# Exploring substitutions in a minibinder against a helicase

The target is the helicase superfamily 3 single-stranded DNA/RNA virus domain-containing protein from Alphaproteobacteria.

Target sequence: MSQQLIFNFPFKRTYLSQDFYISKNNFNAFKLIESWPQWPSRFINIFGPKGCGKTHLANIISSKIRSIIISPKKVDENIINKFKTKECLIIDDFDNDIEENLLYSIINLAVQDNKYLIISSPISLKKFKINLKDLNSRFTSFIEVGIDLPTDDLIKVILTKNFSDKQITISKKNIDYILNNIDRSYEKINLFSNLIDNLSLEKAKPINLKLIKDVLKELK

Starting minibinder: MTRDELLAALDEVFEEMFEEYRRNPNSPDADRSFDLFDRGLKLAVDLYFATYSDDDDGEAASPEEVAELAQAFAVALGFRDYLERGAR

Predicted structure:
């Protein structure tokens, strides 16, 4: 067996999960995040459809900056005290579901104390209907970065890499069927791969179209 | 493409990856590095399908074929760390 060089670049970064790869759909978002601390603002809005990798980018940010990650449902006045002990607050999956005066107070604390505030959302913060004018004005000052859903090419990479690692055989026609029928989210793609592997092992059966259809139906 | 043709194409892309790294070890050209990364991964996917042919689903890949496929993914994904420096 000829030995090829293991390509080991000297830059080491924090690990990304297997369900997040740099691709055309997320390259600009990743580029912005990796430029920290050279951001023109401490306030970032990461927006995109569910499953596009916003939470994984939030985790990358939290590996760089001492952070609290919180869902909007858990945001209350107590977060203000917790935020005082951290450099960054990450509000994950915001959908205009925080009381506006409270959110404005949180933003003002971040401004006063030179802290970072990251909000992920399904759409740009600027597109939400905000009644409090002062909050709306604050939203316009966020740097926004959009992420698209995984492309067909990216999903192919994820699936074939996972199957290759497990030495699982699947035909190109069956991969194309998955691409046309799977929800385009990292979570669903990873769940699909795990379910297929487990069912193939448990039943000692090759992966065929019927198994694929059964798993896709279960994931809906 | 045949499996041998895919391996030759991967060798060419990997040599370009090494040349880009040698030329610019600390300052990758972001667009060129992304192009090489994308091409390398697409060829690795094609190598997977050439290793596990549609028409021969019951035929097991040899240990050598499995190792070559694993190496292809490892080199392409390892270039990601270099690409990420160009994203700064």
């Amino acid at each position: 067996m000829s030995q090829q060089l293991i390509f080991n670049f000297p830059f080491k970064r924090t690990y990304l999960s297997q369900d997040f790869y740099i691709s055309k759909n997320n390259f600009n978002a990743f580029k912005l995040i990796e430029s920290w601390p050279q951001w023109p603002s401490r306030f970032i809005n990461i927006f995109g459809p569910k499953g596009c990798g916003k939470t994984h980018l939030a985790n990358i940010i939290s590996s760089k900056i001492r952070s609290i990650i919180i869902s909007p449902k858990k945001v209350d006045e107590n977060i203000i005290n917790k935020f005082k002990t951290k450099e960054c607050l990450i509000i994950d999956d915001f959908d205009n579901d925080i009381e506006e005066n409270l959110l404005y107070s949180i933003i003002n604390l971040a401004v006063q104390d030179n802290k970072y505030l990251i909000i992920s959302s399904p759409i740009s913060l600027k597109k939400f209907k905000i009644n409090l004018k002062d909050l709306n004005s604050r939203f316009t000052s966020f740097i926004e970065v959009g992420i698209d859903l995984p492309t067909d090419d990216l999903i192919k990479v994820i699936l074939t890499k996972n199957f290759s690692d497990k030495q699982i055989t699947i035909s190109k026609k069956n991969i194309d069927y998955i691409l046309n029928n799977i929800d385009r989210s990292y979570e669903k793609i990873n769940l699909f791969s795990n379910l297929i592997d487990n069912l193939s092992l448990e039943k000692a059966k090759p992966i065929n179209l019927k198994l694929i259809k059964d798993v896709l139906k279960e994931l809906k | 493409m045949t499996r041998d043709e895919l391996l030759a194409a991967l060798d060419e892309v990997f040599e370009e990856m090494f040349e880009e790294y040698r030329r610019n070890p600390n300052s990758p050209d972001a667009d060129r590095s992304f192009d090489l990364f994308d091409r390398g991964l697409k060829l690795a996917v094609d190598l997977y399908f050439a290793t596990y042919s549609d028409d021969d689903d019951g035929e097991a890949a040899s240990p050598e074929e499995v190792a070559e496929l694993a190496q292809a993914f490892a080199v392409a994904l390892g270039f990601r760390d270099y690409l990420e420096r160009g994203a700064r």

All structures and binding effects described here are computed predictions, not experimental measurements.

## Trial 1: K42T and R85L

Problem: What happens when the binder takes K42T in helix 2 and R85L in helix 3?

Solution: Computed binding goes down, and the pair is dropped. K42 forms a salt bridge with target D153, while R85 only grazes target P10 and F11. Losing the charge pair is a plausible cause, but the variant's pose is uncertain and neither substitution is tested alone.

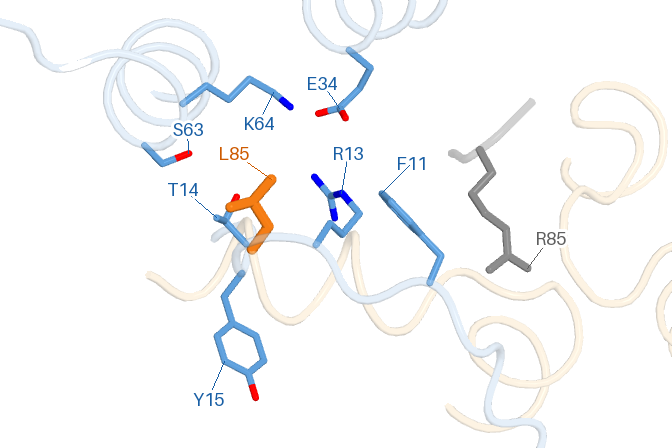
R85L, overlaid on the earlier pose, with the old side chain gray, the new one orange and target residues including F11, R13 and E34 blue. Here and below, any dashes link polar atoms that lie close in one sampled model; some don't hold up in repeat predictions, and the text doesn't count them.

## Trial 2: Y21L and L83I

Problem: How does the starting design respond to Y21L in helix 1 and L83I in helix 3?

Solution: Predicted binding stays level, so neither is kept. Position 21 trades target F9 and P10 for F7, while position 83 keeps target F27 but loses I22. Elsewhere, binder A87 reaches target F27, and binder Q71, V75 and F79 lose packing.

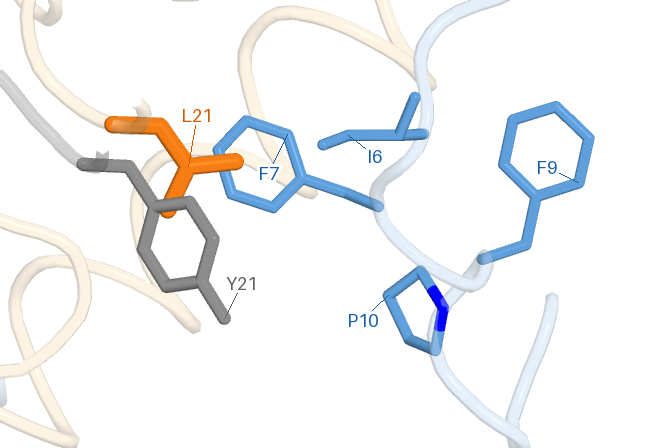
Y21L beside target F7, F9 and P10.

## Trial 3: R80T

Problem: What does R80T, a shorter, uncharged side chain in helix 3, do?

Solution: Computed binding falls steeply, and the starting design stays. R80 rests against target I22, which threonine may be too short to reach in this arrangement. The variant cannot be placed reliably, so that explanation is tentative.

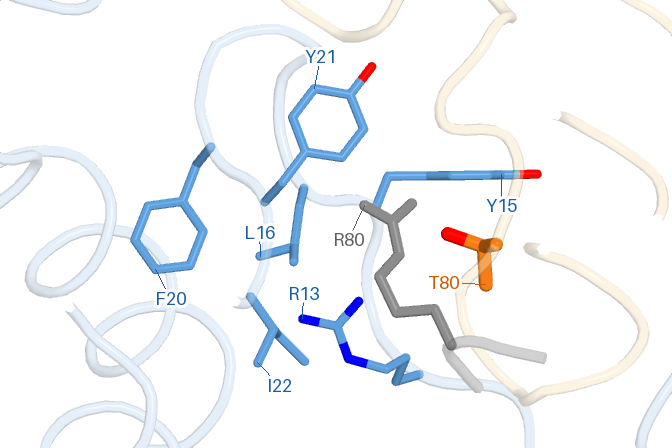
R80T, overlaid on the earlier pose, near target R13, Y21 and I22.

## Trial 4: F37R and V75L

Problem: What comes of combining F37R in helix 2 with V75L in helix 3?

Solution: Computed binding goes up, making this the best design so far. Where F37 packs against target I22, R37 hydrogen bonds to that residue's backbone. Position 75 moves from target F7 to I6.

The whole pose shifts, bringing binder A30 onto target F27 and removing contacts with target Q4, F7 and P10. Arginine's long, hydrogen-donating side chain may suit the accessible backbone, but neither substitution can be credited alone.

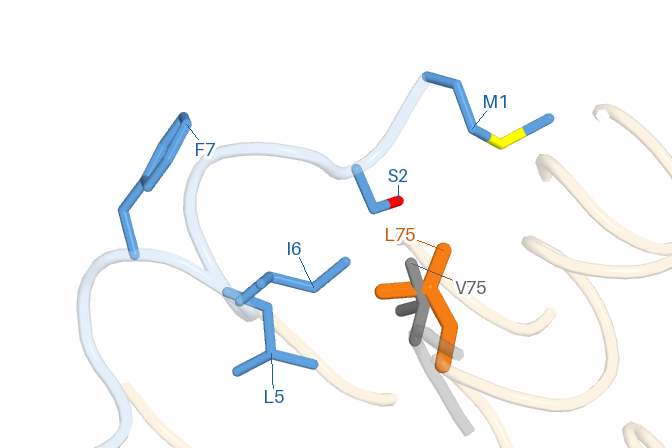
V75L with target L5, I6 and F7.

## Trial 5: Y48F

Problem: Does removing a hydroxyl from helix 2 with Y48F matter?

Solution: It is expected to hurt badly, so tyrosine stays. Y48 lies against target T160, F163, S164 and I170 and hydrogen bonds to the backbone of I168 and I170. Phenylalanine keeps the ring yet yields no dependable pose, suggesting that the hydroxyl helps anchor the binder.

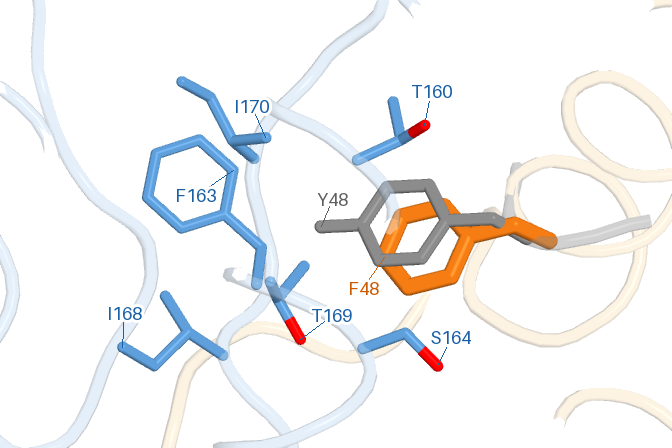
Y48F, overlaid on the earlier pose, near target F163, I168 and I170.

## Trial 6: Y48M

Problem: How does a flexible side chain, Y48M, fare at the same position?

Solution: Computed binding drops sharply, and the substitution is rejected. Methionine is hydrophobic but offers neither tyrosine's flat ring nor its hydroxyl. The pose is unresolved, though the bonds to the target backbone are presumably lost again.

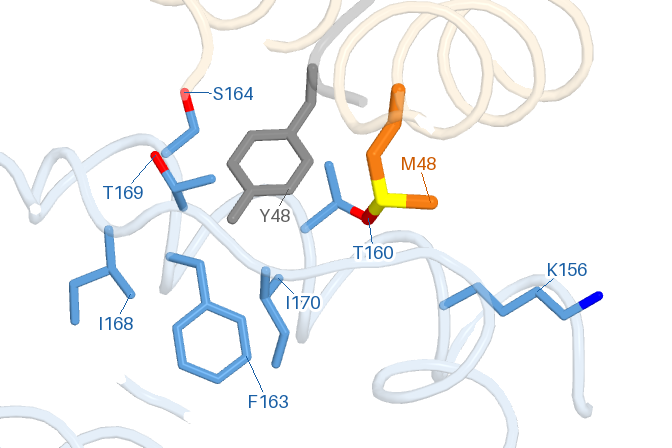
Y48M among target T160, F163, S164 and I170.

## Trial 7: F49Y and Y52N

Problem: What follows from F49Y in helix 2 plus Y52N in the adjoining loop?

Solution: The pair is expected to hurt greatly and is set aside. F49 packs against target T160, S171, K172 and I175, and Y52 against target Q167 and T169. An added hydroxyl may fit poorly at 49, or the ring may be missed at 52. No trustworthy pose emerges to distinguish these possibilities.

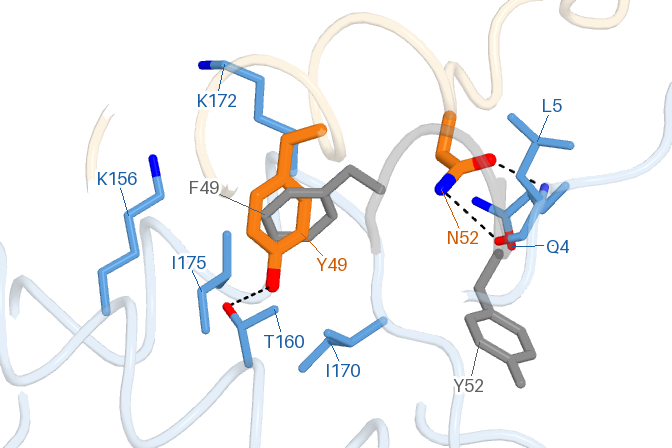
F49Y and Y52N with target T160, K172 and I175.

## Trial 8: F18H

Problem: What is the effect of a more polar ring in helix 1, F18H?

Solution: Computed binding hardly moves, and F18 remains. Histidine touches target F7 in place of L5, while binder Y21 and F79 regain target P10 and F9, respectively. This stretch of the target seems to accept alternative packing arrangements.

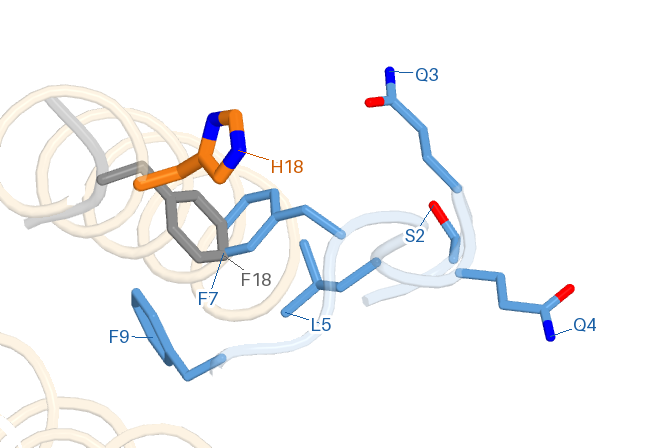
F18H near target L5, F7 and F9.

## Trial 9: F49L

Problem: How does helix 2 handle F49L on its own?

Solution: Computed binding plunges, so F49 is retained. Leucine is smaller and may not span the surface that phenylalanine covers between target T160, K172 and I175. The variant has no reliable placement, but the result suggests that hydrophobicity alone is insufficient here.

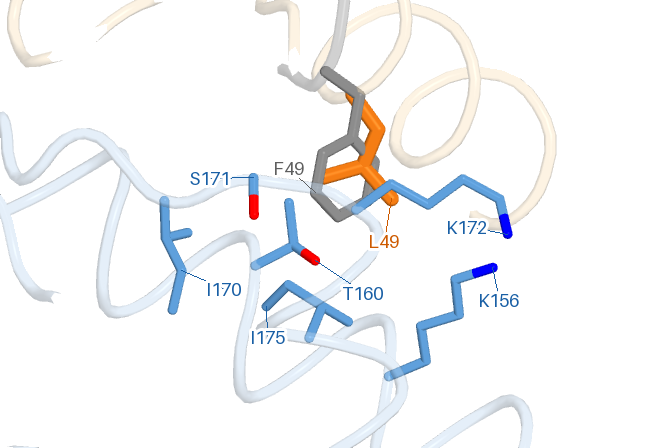
F49L with target T160, S171, K172 and I175.

## Trial 10: F14V and V45H

Problem: What do F14V in helix 1 and V45H in helix 2 do together?

Solution: Computed binding goes far down, and both are discarded. The pose shifts, and position 14 moves from target M1 to F9. H45 gains a hydrogen bond to target T160 but loses valine's contact with V157, while binder L69 leaves target S164. Histidine may be too bulky or polar here, although F14V could share the blame.

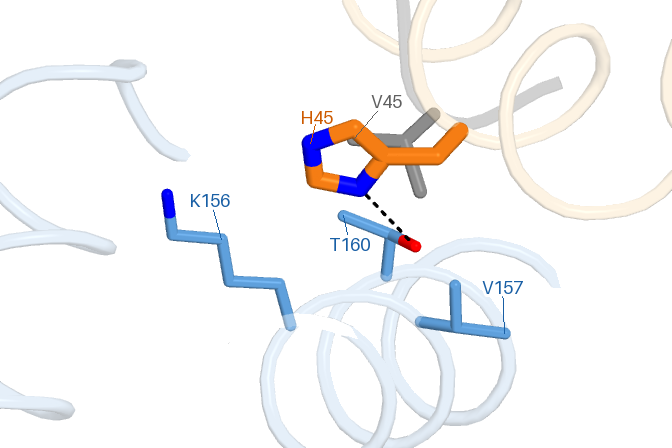
V45H beside target K156, V157 and T160.

## Trial 11: L77Y

Problem: What happens when L77Y puts an aromatic ring into helix 3?

Solution: It is expected to hurt, and leucine stays. Position 77 keeps target K161 but loses Y15. In the shifted pose, binder L75 reaches target L5 and binder R80 bonds to the backbone of target F20. These gains apparently do not repay the cost of accommodating a larger side chain.

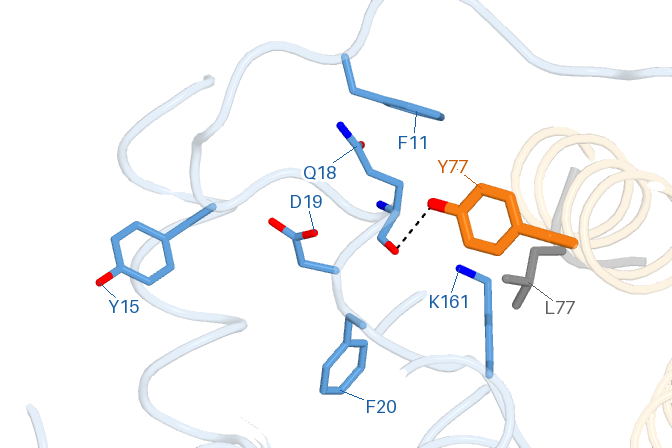
L77Y near target Y15, F20 and K161.

## Trial 12: L83I

Problem: How does L83I in helix 3 fare without Y21L?

Solution: Computed binding rises, and L83I joins F37R and V75L in the best design so far. Leucine only brushes target F27, whereas isoleucine packs against it, perhaps because its different branching fits the ring better. Trial 2 had both another background and a second substitution, either of which could explain its flat result.

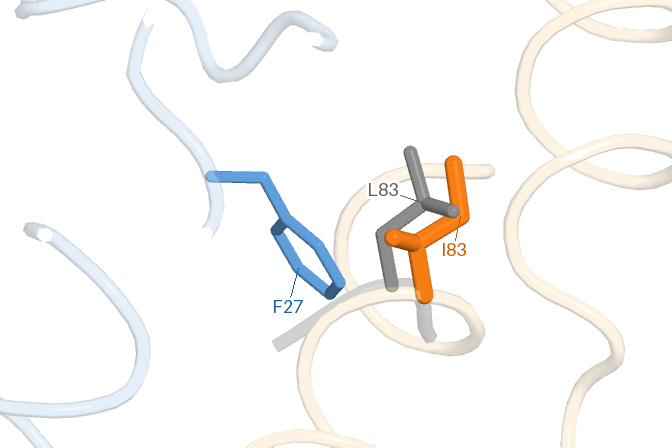
L83I beside target F27.

## Trial 13: Y48H and L75Y

Problem: What is the result of Y48H in helix 2 with L75Y in helix 3?

Solution: Computed binding goes down, so neither carries forward. H48 hydrogen bonds to target S164 but lacks tyrosine's bonds to the I168 and I170 backbone. Y75 keeps target F9, adds I6 and R13, and bonds to the I6 backbone. Given the other substitutions at 48, the lost anchor is the likelier cause, though it is not isolated here.

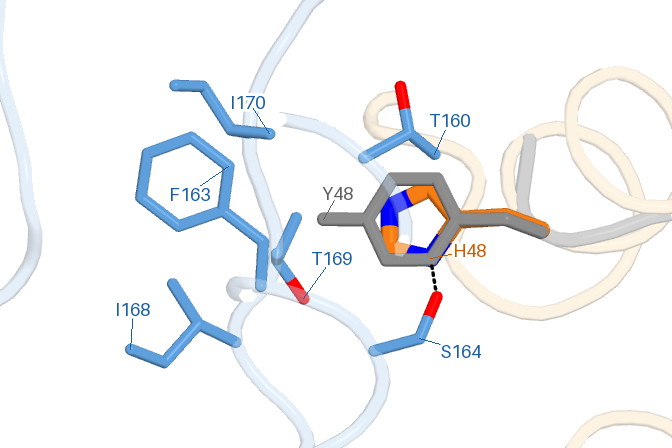
Y48H with target S164, I168 and I170.

## Trial 14: R80T

Problem: What does R80T do in helix 3 with F37R, V75L and L83I present?

Solution: This time it is expected to help, and it enters the best design so far. Position 80 switches from target I22 to R13, and binder F18, R37 and Q71 gain packing against target F9, Y21 and M1, respectively.

A small, neutral residue may sit more comfortably beside the target's positive R13. Binder R37 now bonds to target I22, possibly making R80 dispensable and explaining the reversal from trial 3.

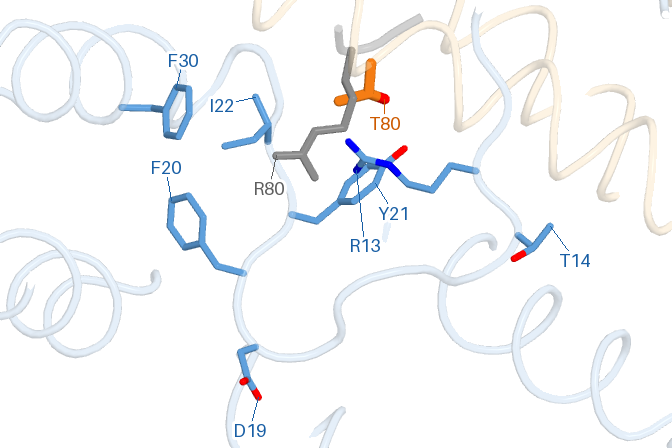
R80T among target R13, Y21 and I22.

## Trial 15: L75M

Problem: Does L75M in helix 3 make a difference?

Solution: Predicted binding is essentially unchanged, so L75 stays. Methionine preserves the contacts with target F9 and K12 and adds I6. The cost of ordering a more flexible side chain may offset that extra packing.

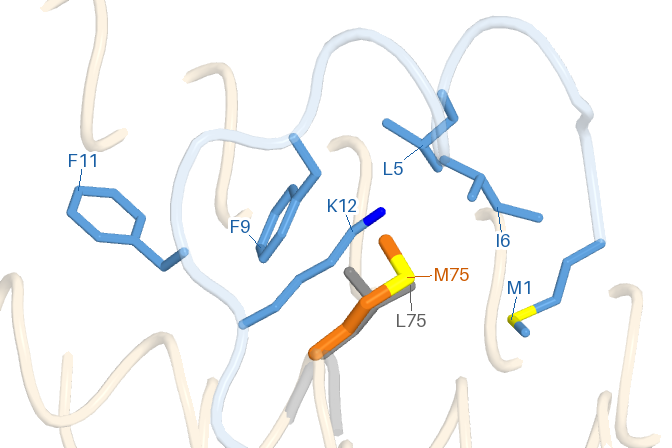
L75M near target I6, F9 and K12.

## Trial 16: D81E

Problem: What comes of lengthening an acidic side chain in helix 3 with D81E?

Solution: Computed binding holds steady, and D81 is kept. Glutamate still touches target F11 but loses the salt bridge to R13, and binder A74 loses its backbone bond to that same arginine. The contacts do not explain why these losses cost so little.

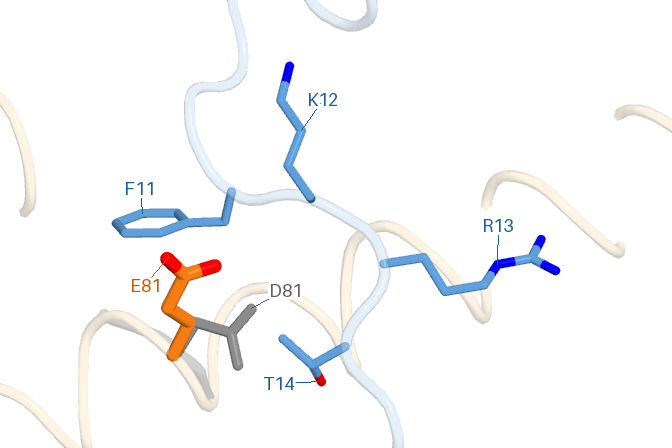
D81E beside target F11 and R13.

## Trial 17: A74P

Problem: How does helix 3 respond to A74P?

Solution: Little changes in computed binding, and alanine remains. Proline, which has no backbone NH, loses alanine's backbone hydrogen bond with target R13. Binder K42 also loses its salt bridge to target D153, while binder D11 gains a bond to the backbone of target S2, perhaps compensating in part.

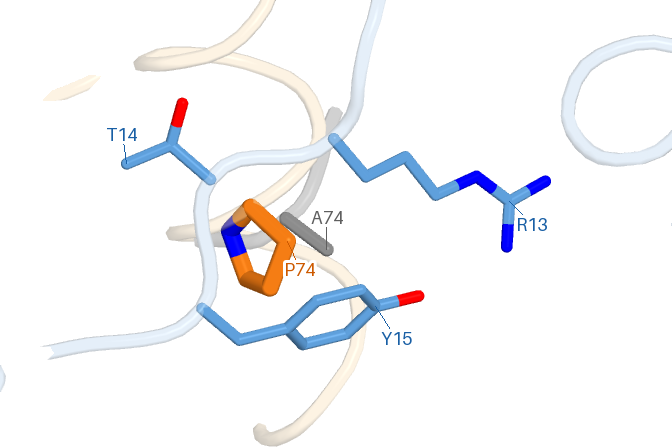
A74P with target R13, T14 and Y15.

## What this target wants from a binder

The best design overall carries F37R, V75L, R80T and L83I, and its predicted binding is far better than the starting design's.

Final sequence: MTRDELLAALDEVFEEMFEEYRRNPNSPDADRSFDLRDRGLKLAVDLYFATYSDDDDGEAASPEEVAELAQAFALALGFTDYIERGAR

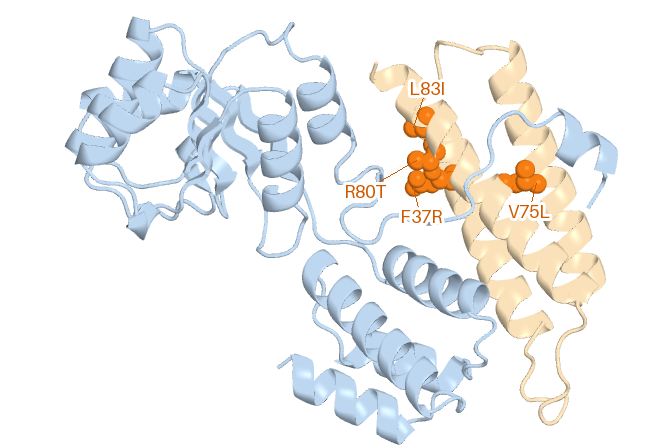
The final complex, with the target pale blue, the binder pale orange and side chains that differ from the start as orange spheres.

The predictions most clearly favor two aromatic residues on binder helix 2. Tyrosine at 48 combines packing with hydrogen bonds to the target's I168 and I170 backbone, and phenylalanine at 49 covers target K172 and I175. Valine at 45 and lysine at 42 also look worth keeping, though the evidence comes from paired substitutions.

Around target I22 and F27, the predictions favor a hydrogen-bonding arginine at 37, tested only alongside leucine at 75, and a branched, hydrophobic isoleucine at 83. With those in place, they prefer a small, neutral threonine at 80 beside target R13. Binder positions 18, 74, 75 and 81 tolerate the single substitutions tried.

The predictions argue against removing the hydroxyl at 48, shrinking 49 or placing a bulky ring at 77. They also caution against assuming that a substitution behaves the same way in every background.